# Design review: an antibody Fv against neuronal cell adhesion molecule

The target was a fibronectin type-III domain of human neuronal cell adhesion molecule.

Target sequence: APSSLKIVNPTLDSLTLEWDPPSHPNGILTEYTLKYQPINSTHELGPLVDLKIPANKTRWTLKNLNFSTRYKFYFYAQTSAGSGSQITEEAVTTVDEA

Starting Fv, numbered sequentially along each chain: VH: EVQLVQSGAEVKKPGESLKISCKASGYTFTNNFIGWVRQMPGKGLEWMGIISPFNSGTRYSPSFQGQVTISADKSISTAYLQWSSLKASDTAMYYCARMIVGESGFDYWGQGTLVTVSS VL: DIQMTQSPSSLSASVGDRVTITCQASQDIDDDLNWYQQKPGKAPKLLIYDADKLQTGVPSRFSGSGSGTDFTLTISSLQPEDIATYYCQQEYSSTAWTFGQGTKVEIK

The predicted pose of the binder on its target:
């Protein structure tokens, strides 16, 4: 599994994720899977997006996201031996500081 | 098949209110932005603002902030553009257009609604 | 606001000519630049997104290039149905999105 996942520099329509690659992968790292979905104020979940990210990345920016919206992220590495452990995080797209 | 169908042309006088509509079909309405674009006669395109029907979040171009209201009714898959008091300078063609959340570009457009404001 | 300046504002060319339209942003917008075609009396149509990606159903004679502040739309061999006005549009995160003033393309 990746050793961390953090969200940096959120904006009103983008979120940037950063992580450290697995320190002890089981097999050869082939890619990452990032899944995410928005959550509204009543905790209803929106559509789940499923992305594959190249193994050589440790940072990824999601653009054109919903405004002022909480997103839930599900993140894990893929290796020649299968999927690693999942990390779950949340972040909010924001508005300009008033 | 994705379609955006706008309400018909309007002829109005200055000071009147107006609400025009954009009805979407062929896709999941709440998964996609709807933007509004103005084109004054013989002029180029101007982005007015955008709405996410997921949570009704809106963003306006500074040129249009406070001048119009963008809204949506997700129960009937319809977005709206609305003026409380029209001006002659509001005479223009108004387009709605879709952008998939997380993607780029307005990939489907309505046919346009011509608004004419004159005394 | 980010200003988008297109060049030329109009042009006239023969069928089969290579046509190049440029778009300059007032600041670095990465590759967040789209191109639209608008034929007379019609709604705009997305041609190119993210500077160089061709929208589905758009003929391969259209291509886009550039990043940062300088962007180009190219029609490799102009066809009669390409008579239109072309607009660039920046989509940079957290900004008011803006269009260029348009480039009118006519057949000579």
């Amino acid at each position: 599994a990746p050793s961390s996942l953090k969200i940096v520099n959120p904006t009103l329509d983008s979120l940037t994720l950063e992580w450290d690659p697995p320190s002890h992968p089981n097999g050869i790292l082939t890619e990452y899977t990032l899944k995410y979905q928005p959550i509204n104020s009543t905790h209803e979940l929106g559509p789940l997006v499923d992305l594959k990210i190249p193994a050589n990345k440790t940072r990824w920016t999601l653009k054109n996201l919903n405004f002022s919206t909480r997103y839930k992220f599900y993140f894990y590495a893929q290796t020649s031996a299968g999927s690693g452990s999942q990390i779950t995080e949340e972040a909010v797209t924001t508005v300009d500081e008033a | 098949e994705v379609q955006l169908v706008q309400s018909g042309a309007e002829v109005k006088k200055p000071g009147e209110s107006l609400k025009i509509s954009c009805k979407a079909s062929g896709y999941t309405f709440t998964n996609n932005f709807i933007g509004w674009v103005r084109q004054m006669p013989g002029k180029g395109l101007e982005w007015m603002g955008i709405i996410s029907p997921f949570n009704s979040g809106t963003r306006y171009s500074p040129s249009f902030q406070g001048q119009v209201t963008i809204s949506a009714d997700k129960s009937i898959s319809t977005a709206y553009l609305q003026w409380s008091s029209l001006k002659a300078s509001d005479t223009a063609m108004y387009y709605c257009a879709r952008m998939i959340v997380g993607e780029s570009g307005f990939d489907y457009w309505g046919q346009g609604t011509l608004v004419t404001v004159s005394s | 606001d980010i200003q988008m300046t297109q060049s030329p504002s109009s042009l006239s060319a023969s069928v089969g000519d290579r046509v190049t339209i440029t778009c300059q942003a007032s600041q670095d917008i990465d590759d967040d630049l789209n191109w639209y075609q608008q034929k007379p009396g019609k709604a705009p149509k997305l041609l190119i997104y993210d500077a160089d990606k061709l929208q589905t159903g758009v003929p391969s004679r259209f291509s886009g290039s550039g990043s940062g502040t300088d962007f180009t739309l190219t029609i490799s061999s102009l066809q009669p149905e390409d008579i239109a006005t072309y607009y660039c549009q920046q989509e940079y995160s957290s900004t008011a999105w803006t269009f260029g003033q348009g480039t009118k393309v006519e057949i000579k």

None of these antibodies was made or assayed, so all structures and effects on binding are predictions.

## Heavy F33 and the loops around target K63–F67

The first variant combined heavy F33W and R59D with light D32E and S94D, and was predicted to diminish binding sharply. In the starting design, heavy F33 lay against target N64, L65, N66 and F67, and heavy R59 against target L12 and F67. Light D32 formed a salt bridge with target K63, while the light S94 backbone hydrogen-bonded to target D13. The variant could not be placed reliably on the target, so its contacts were unknown, and the starting design remained the incumbent.

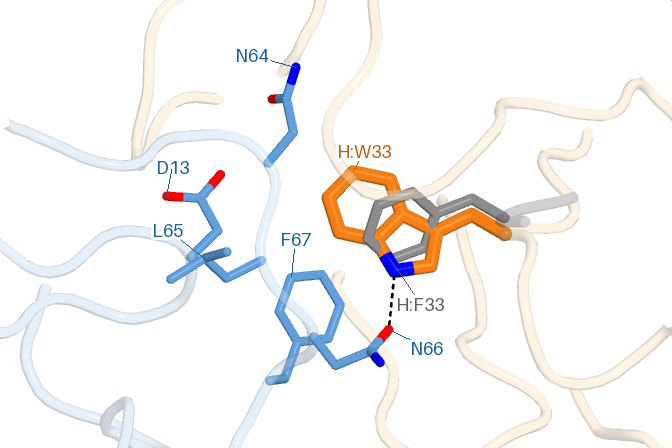
Heavy F33W beside target D13 and N64–F67, with the old side chain gray, the new one orange and target residues blue. Dashes in these pictures mark polar contacts in a single prediction; the description keeps to bonds found in a majority of the models.

Pairing heavy F33W with light E91A was predicted to be strongly deleterious. Alanine could not supply the hydrogen bond from light E91 to target N64, and tryptophan may have fitted the target loop less well than phenylalanine. Without a dependable model of the complex, neither explanation could be confirmed.

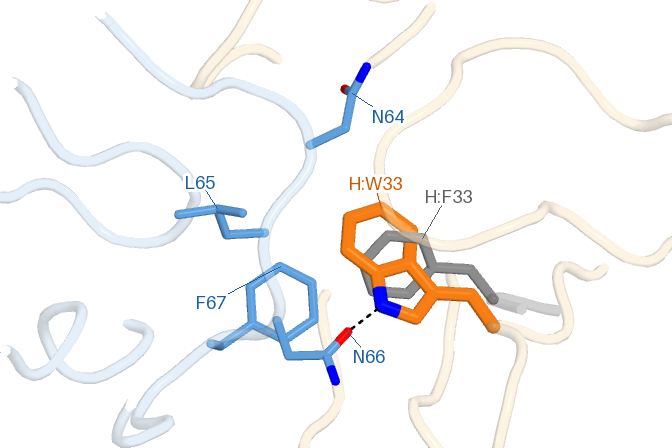
Heavy F33W with target N64, L65, N66 and F67.

Heavy G57D and V101L together were predicted to diminish binding. Heavy G57 had only grazed target F67, whereas heavy V101 had rested on target L65 and N66. No trustworthy arrangement emerged, though a charge beside an aromatic ring and extra bulk against the loop were both plausible costs.

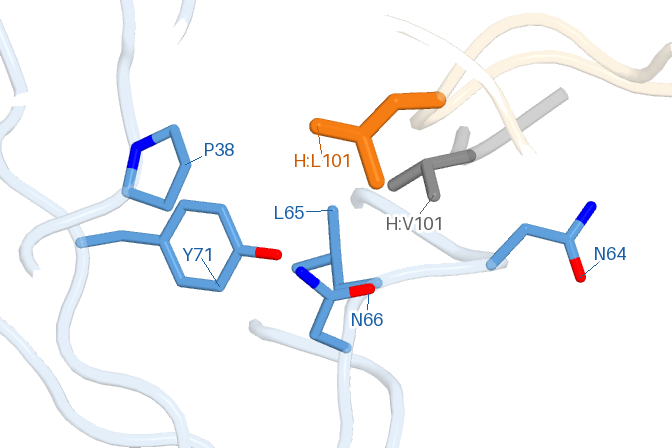
Heavy V101L among target P38, N64, L65, N66 and Y71.

A variant carrying heavy F33M, I50P and N55Y with light W97R was predicted to be severely deleterious. Heavy I50, like heavy F33, had touched target F67, and heavy N55 had hydrogen-bonded to that residue's backbone and to target T69. Light W97 had brushed target D13 and N64. The new geometry was uncertain, but proline may have distorted the antibody backbone, and tyrosine was probably too long to reproduce asparagine's bonds.

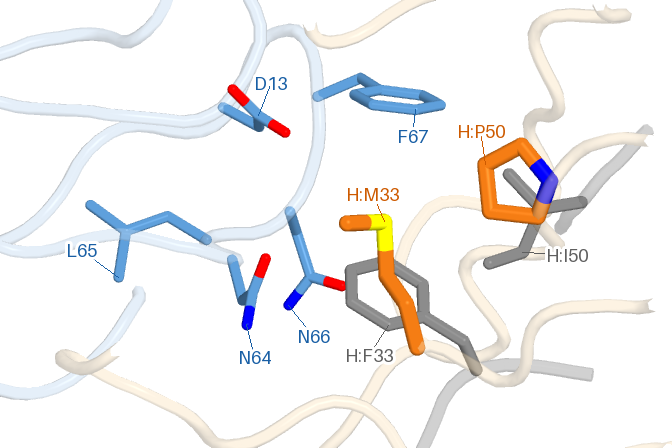
Heavy F33M and I50P near target D13 and N64–F67.

## Heavy CDR-H2 and light CDR-L3

Heavy F33E, F54W and G102L, together with light S93A, were predicted to diminish binding greatly. In the incumbent, heavy F54 sat against target P38 and N66, and heavy G102 shared a backbone-to-backbone hydrogen bond with target N64. Light S93 hydrogen-bonded to target T11, D13 and S14. Losing that serine's hydroxyl or the heavy F33 ring could have mattered, but the variant had no convincing placement from which to judge.

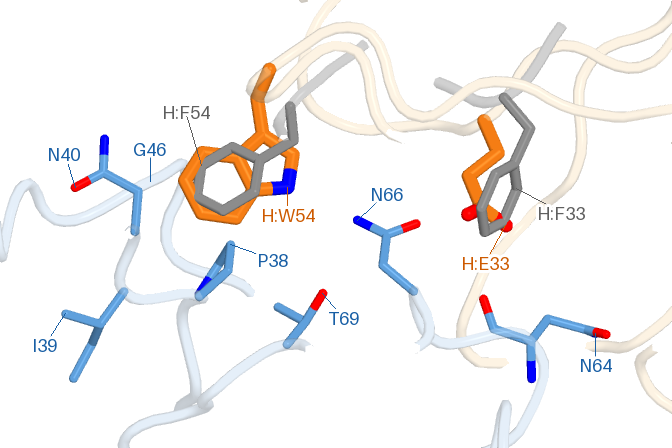
Heavy F54W and F33E with target residues including P38, N40, N64 and N66.

Next came heavy N55L with light S94Y, a pair predicted to be highly deleterious. Leucine lacked the amide through which heavy N55 had engaged target T69 and the target F67 backbone. Light S94 had reached target D13 through its backbone, so any cost of tyrosine there may have come from bulk. The new contacts were unresolved, and the starting design was still the incumbent.

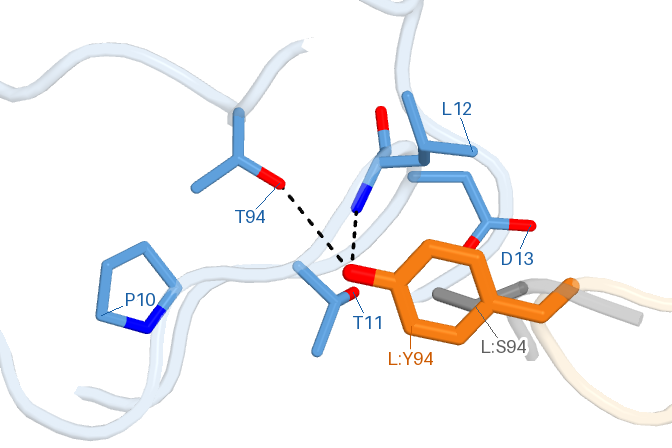
Light S94Y near target P10–D13 and T94.

## The heavy chain at target N64, N66 and F67

Heavy G57I with M99K was predicted to boost binding, and this variant became the incumbent. Isoleucine packed against target F67, giving the ring a hydrophobic partner that glycine could not offer. Lysine preserved methionine's packing on target N64 and added a hydrogen bond to it. Heavy S104 also gained a bond to target N64 as light E91 lost its own, while heavy F33 stopped packing against target N64, and heavy F54 against target N66. Either replacement, or both, could have produced the gain.

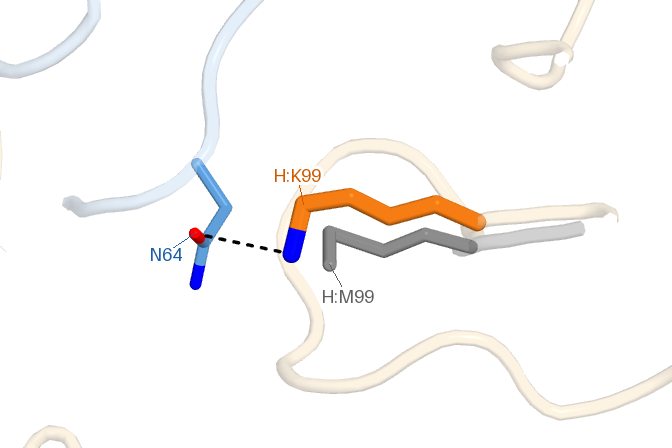
Heavy M99K beside target N64.

On that background, heavy F33R and G102L were predicted to be deleterious. Heavy F33 had covered target N66 and F67. Arginine kept the latter contact, formed a salt bridge with target D13, and hydrogen-bonded to target N64 and the target L65 backbone. Leucine reached target L51 and L62, but the backbone bond that glycine had made to target N64 moved to K63. Heavy V101 also left target L65 and N66, and heavy S52 traded its bond to target N66 for one to the F67 backbone. The new contacts apparently did not repay this rearrangement.

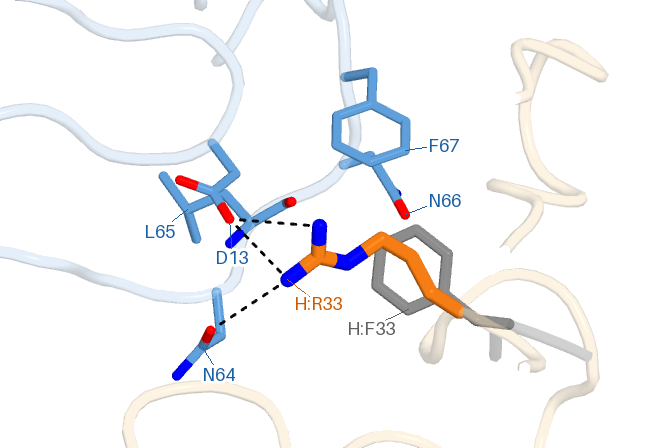
Heavy F33R with target D13 and N64–F67.

The variant with heavy S52D and E103K was predicted to be beneficial, and both replacements were carried forward. Aspartate retained serine's hydrogen bond to target N66, added one to the target F67 backbone, and packed against both residues. A carboxylate can accept bonds from neighbouring amide groups, which may explain the fit. Heavy K103 only skimmed target N64, where glutamate had made a backbone hydrogen bond. The contacts thus pointed toward heavy D52, although no variant isolated it.

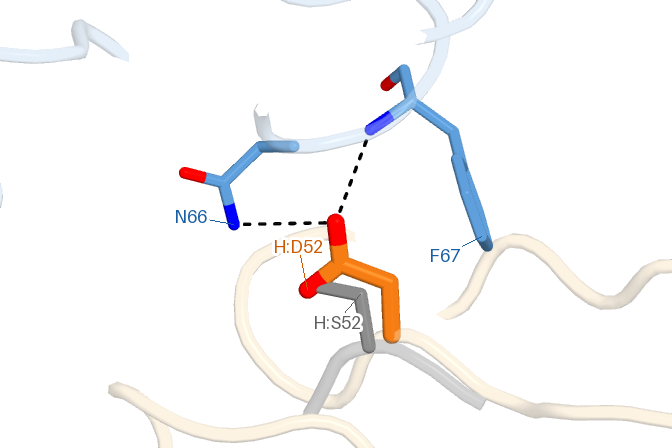
Heavy S52D beside target N66 and F67.

## Heavy CDR-H3 and light CDR-L1 at target K63 and N64

Combining heavy S104R with light D32P was predicted to diminish binding steeply. Proline removed the carboxylate that had paired with target K63. Arginine replaced a small hydrogen-bonding partner of target N64 with a long, positive side chain. Both made the antibody more positive near a target lysine, a possible source of repulsion, but the complex was too uncertain to show it.

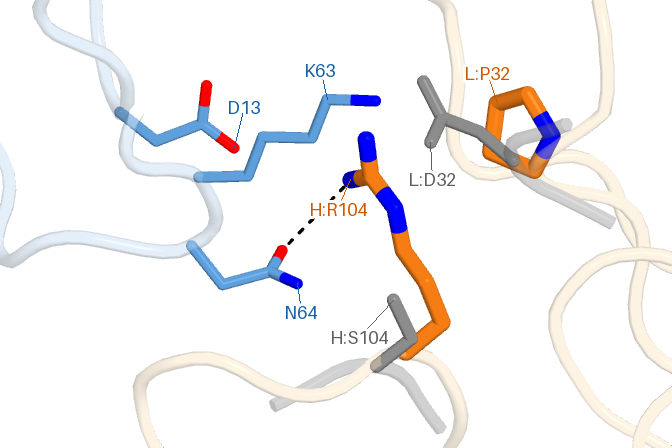
Heavy S104R and light D32P near target D13, K63 and N64.

## Heavy CDR-H1 and CDR-H2

Heavy N31D and I57L were predicted to be deleterious. Aspartate still lay against target P47, and leucine against target F67, just as their predecessors had. The contacts did not explain the decline.

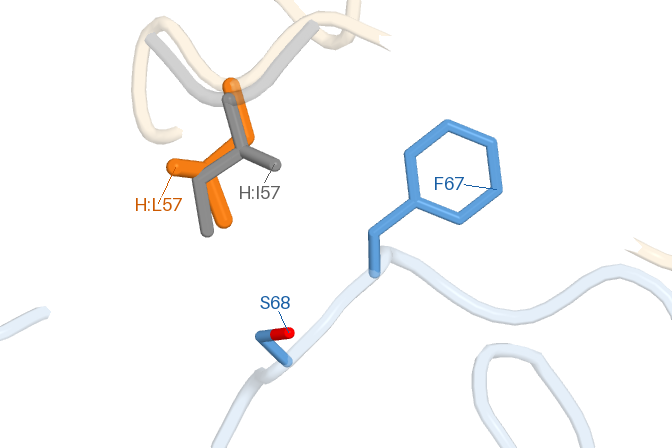
Heavy I57L beside target F67 and S68.

When heavy I57L came with heavy D52L instead, the variant was predicted to diminish binding sharply. Heavy L52 still touched target N66 but lost aspartate's hydrogen bonds and its packing against target F67. Heavy F33 and I50 also came away from that ring, although heavy L57 reached both target F67 and S68. Gains elsewhere, including a bond from heavy N55 to target N66, did not compensate. The larger drop than in the preceding variant suggested that heavy position 52 needed a polar side chain.

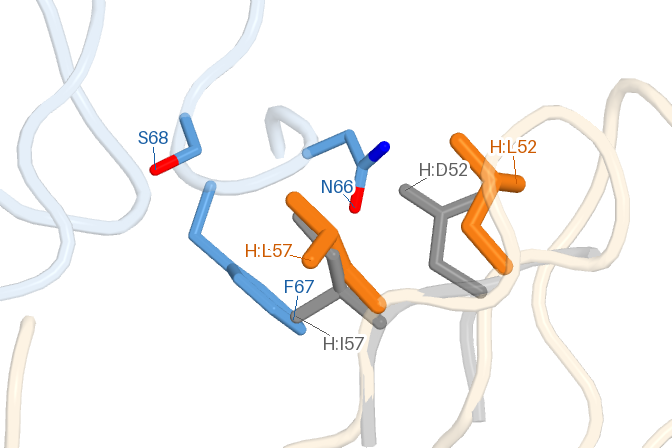
Heavy D52L and I57L with target N66, F67 and S68.

Heavy F33W with F54Y was predicted to be strongly deleterious. By then, heavy F54 nestled among target P38, I39, N40, L45, G46 and T69, while heavy F33 met target N66 and F67. An added hydroxyl or a larger ring may have crowded these sites, though no reliable binding mode was found. The incumbent stood.

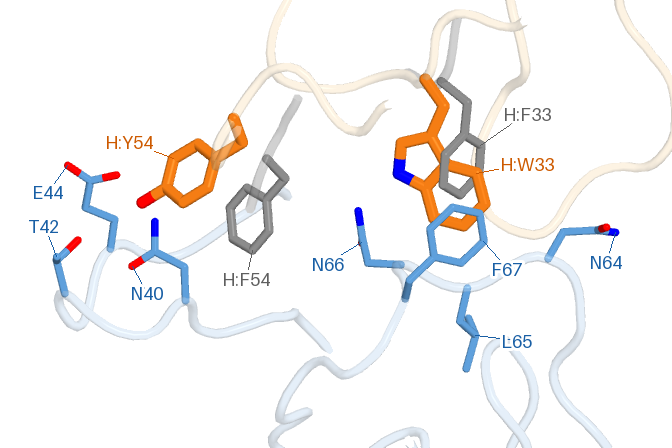
Heavy F54Y and F33W, laid onto the incumbent's pose, near target N40, T42, E44 and N64–F67.

## Heavy CDR-H3 and CDR-H2 along target N64–F67

Heavy P53L, V101A, S104P and F106Y were together predicted to boost binding, giving a new incumbent. Alanine gave up valine's packing against target L65 and N66, keeping only faint contact with target N64 and N66. Proline exchanged serine's hydrogen bond to target N64 for packing. Heavy positions 53 and 106 had no consistent target contact before or after. Elsewhere, heavy N31 gained a backbone hydrogen bond to target N66, and heavy N55 met target N40 and bonded to the target S41 backbone. The benefit may have come from the loops settling differently, and no single replacement could be credited.

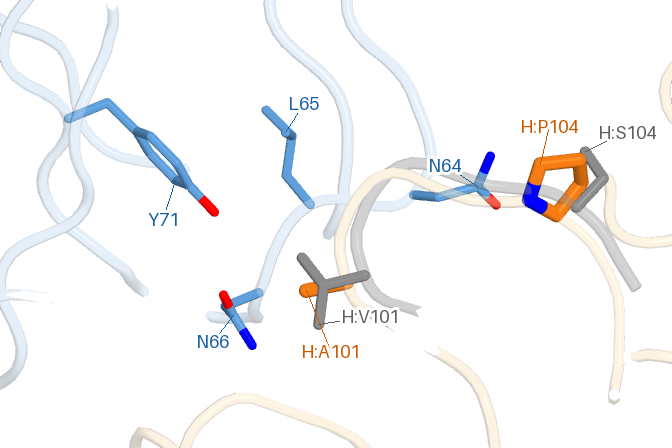
Heavy V101A and S104P with target N64–N66 and Y71.

Heavy I57S with A101I was predicted to diminish binding greatly. Serine scarcely reached target F67, which isoleucine had packed against, and heavy I101 made only glancing contacts despite its size. Light S93 gained packing against target T11, but heavy N31 lost its bond to target N66, and heavy F54 lost its backbone bond to target N40 and its contact with target L45. Lost hydrophobic cover and added bulk could each have contributed.

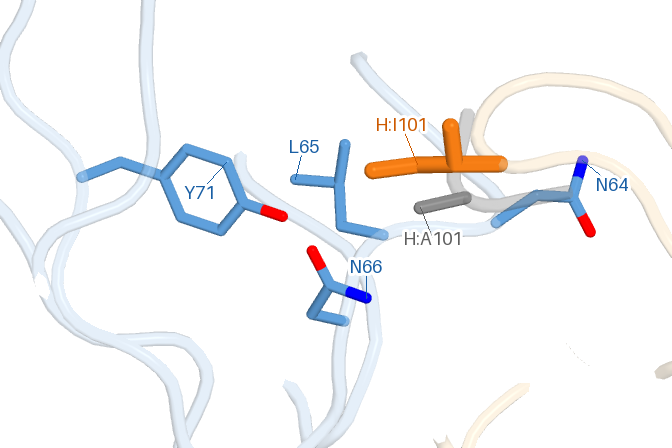
Heavy A101I near target N64–N66 and Y71.

## The whole interface

The best design carried heavy S52D, P53L, G57I, M99K, V101A, E103K, S104P and F106Y, with the light chain unchanged. It was predicted to bind far better than the starting design, and its interface was modelled with confidence.

Final Fv: VH: EVQLVQSGAEVKKPGESLKISCKASGYTFTNNFIGWVRQMPGKGLEWMGIIDLFNSITRYSPSFQGQVTISADKSISTAYLQWSSLKASDTAMYYCARKIAGKPGYDYWGQGTLVTVSS VL: DIQMTQSPSSLSASVGDRVTITCQASQDIDDDLNWYQQKPGKAPKLLIYDADKLQTGVPSRFSGSGSGTDFTLTISSLQPEDIATYYCQQEYSSTAWTFGQGTKVEIK

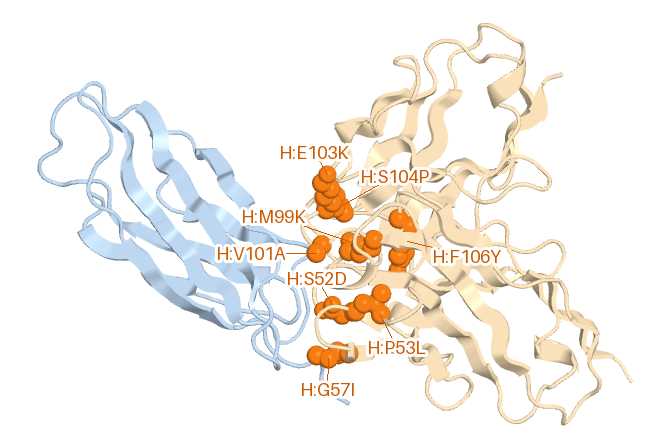
The final complex, with the target pale blue, the antibody pale orange and side chains that differ from the start as orange spheres.

The predictions favored a binder centred on target K63–F67. Target F67 was best surrounded by aromatic and aliphatic surfaces, from heavy F33, I50, I57 and R59 and light W97. The neighbouring polar groups suited short hydrogen-bonding side chains, heavy D52 and N55, while heavy F54 covered the patch around target P38 and L45. Target N64 was met by a hydrogen-bond donor at heavy K99, the backbone of heavy G102 and compact heavy P104. Acidic light D31 and D32 complemented target K63, and light S93 offered a hydroxyl to target T11 and D13.

The predictions disfavored variants that replaced heavy F33, enlarged heavy F54, put large hydrophobic residues at heavy 52 or 55, added bulk at heavy 101 or 102, or exchanged heavy I57 for leucine or serine. Every variant that altered the light chain also fared badly. Because replacements always came in combination, these cautions applied more firmly to the variants than to any single position.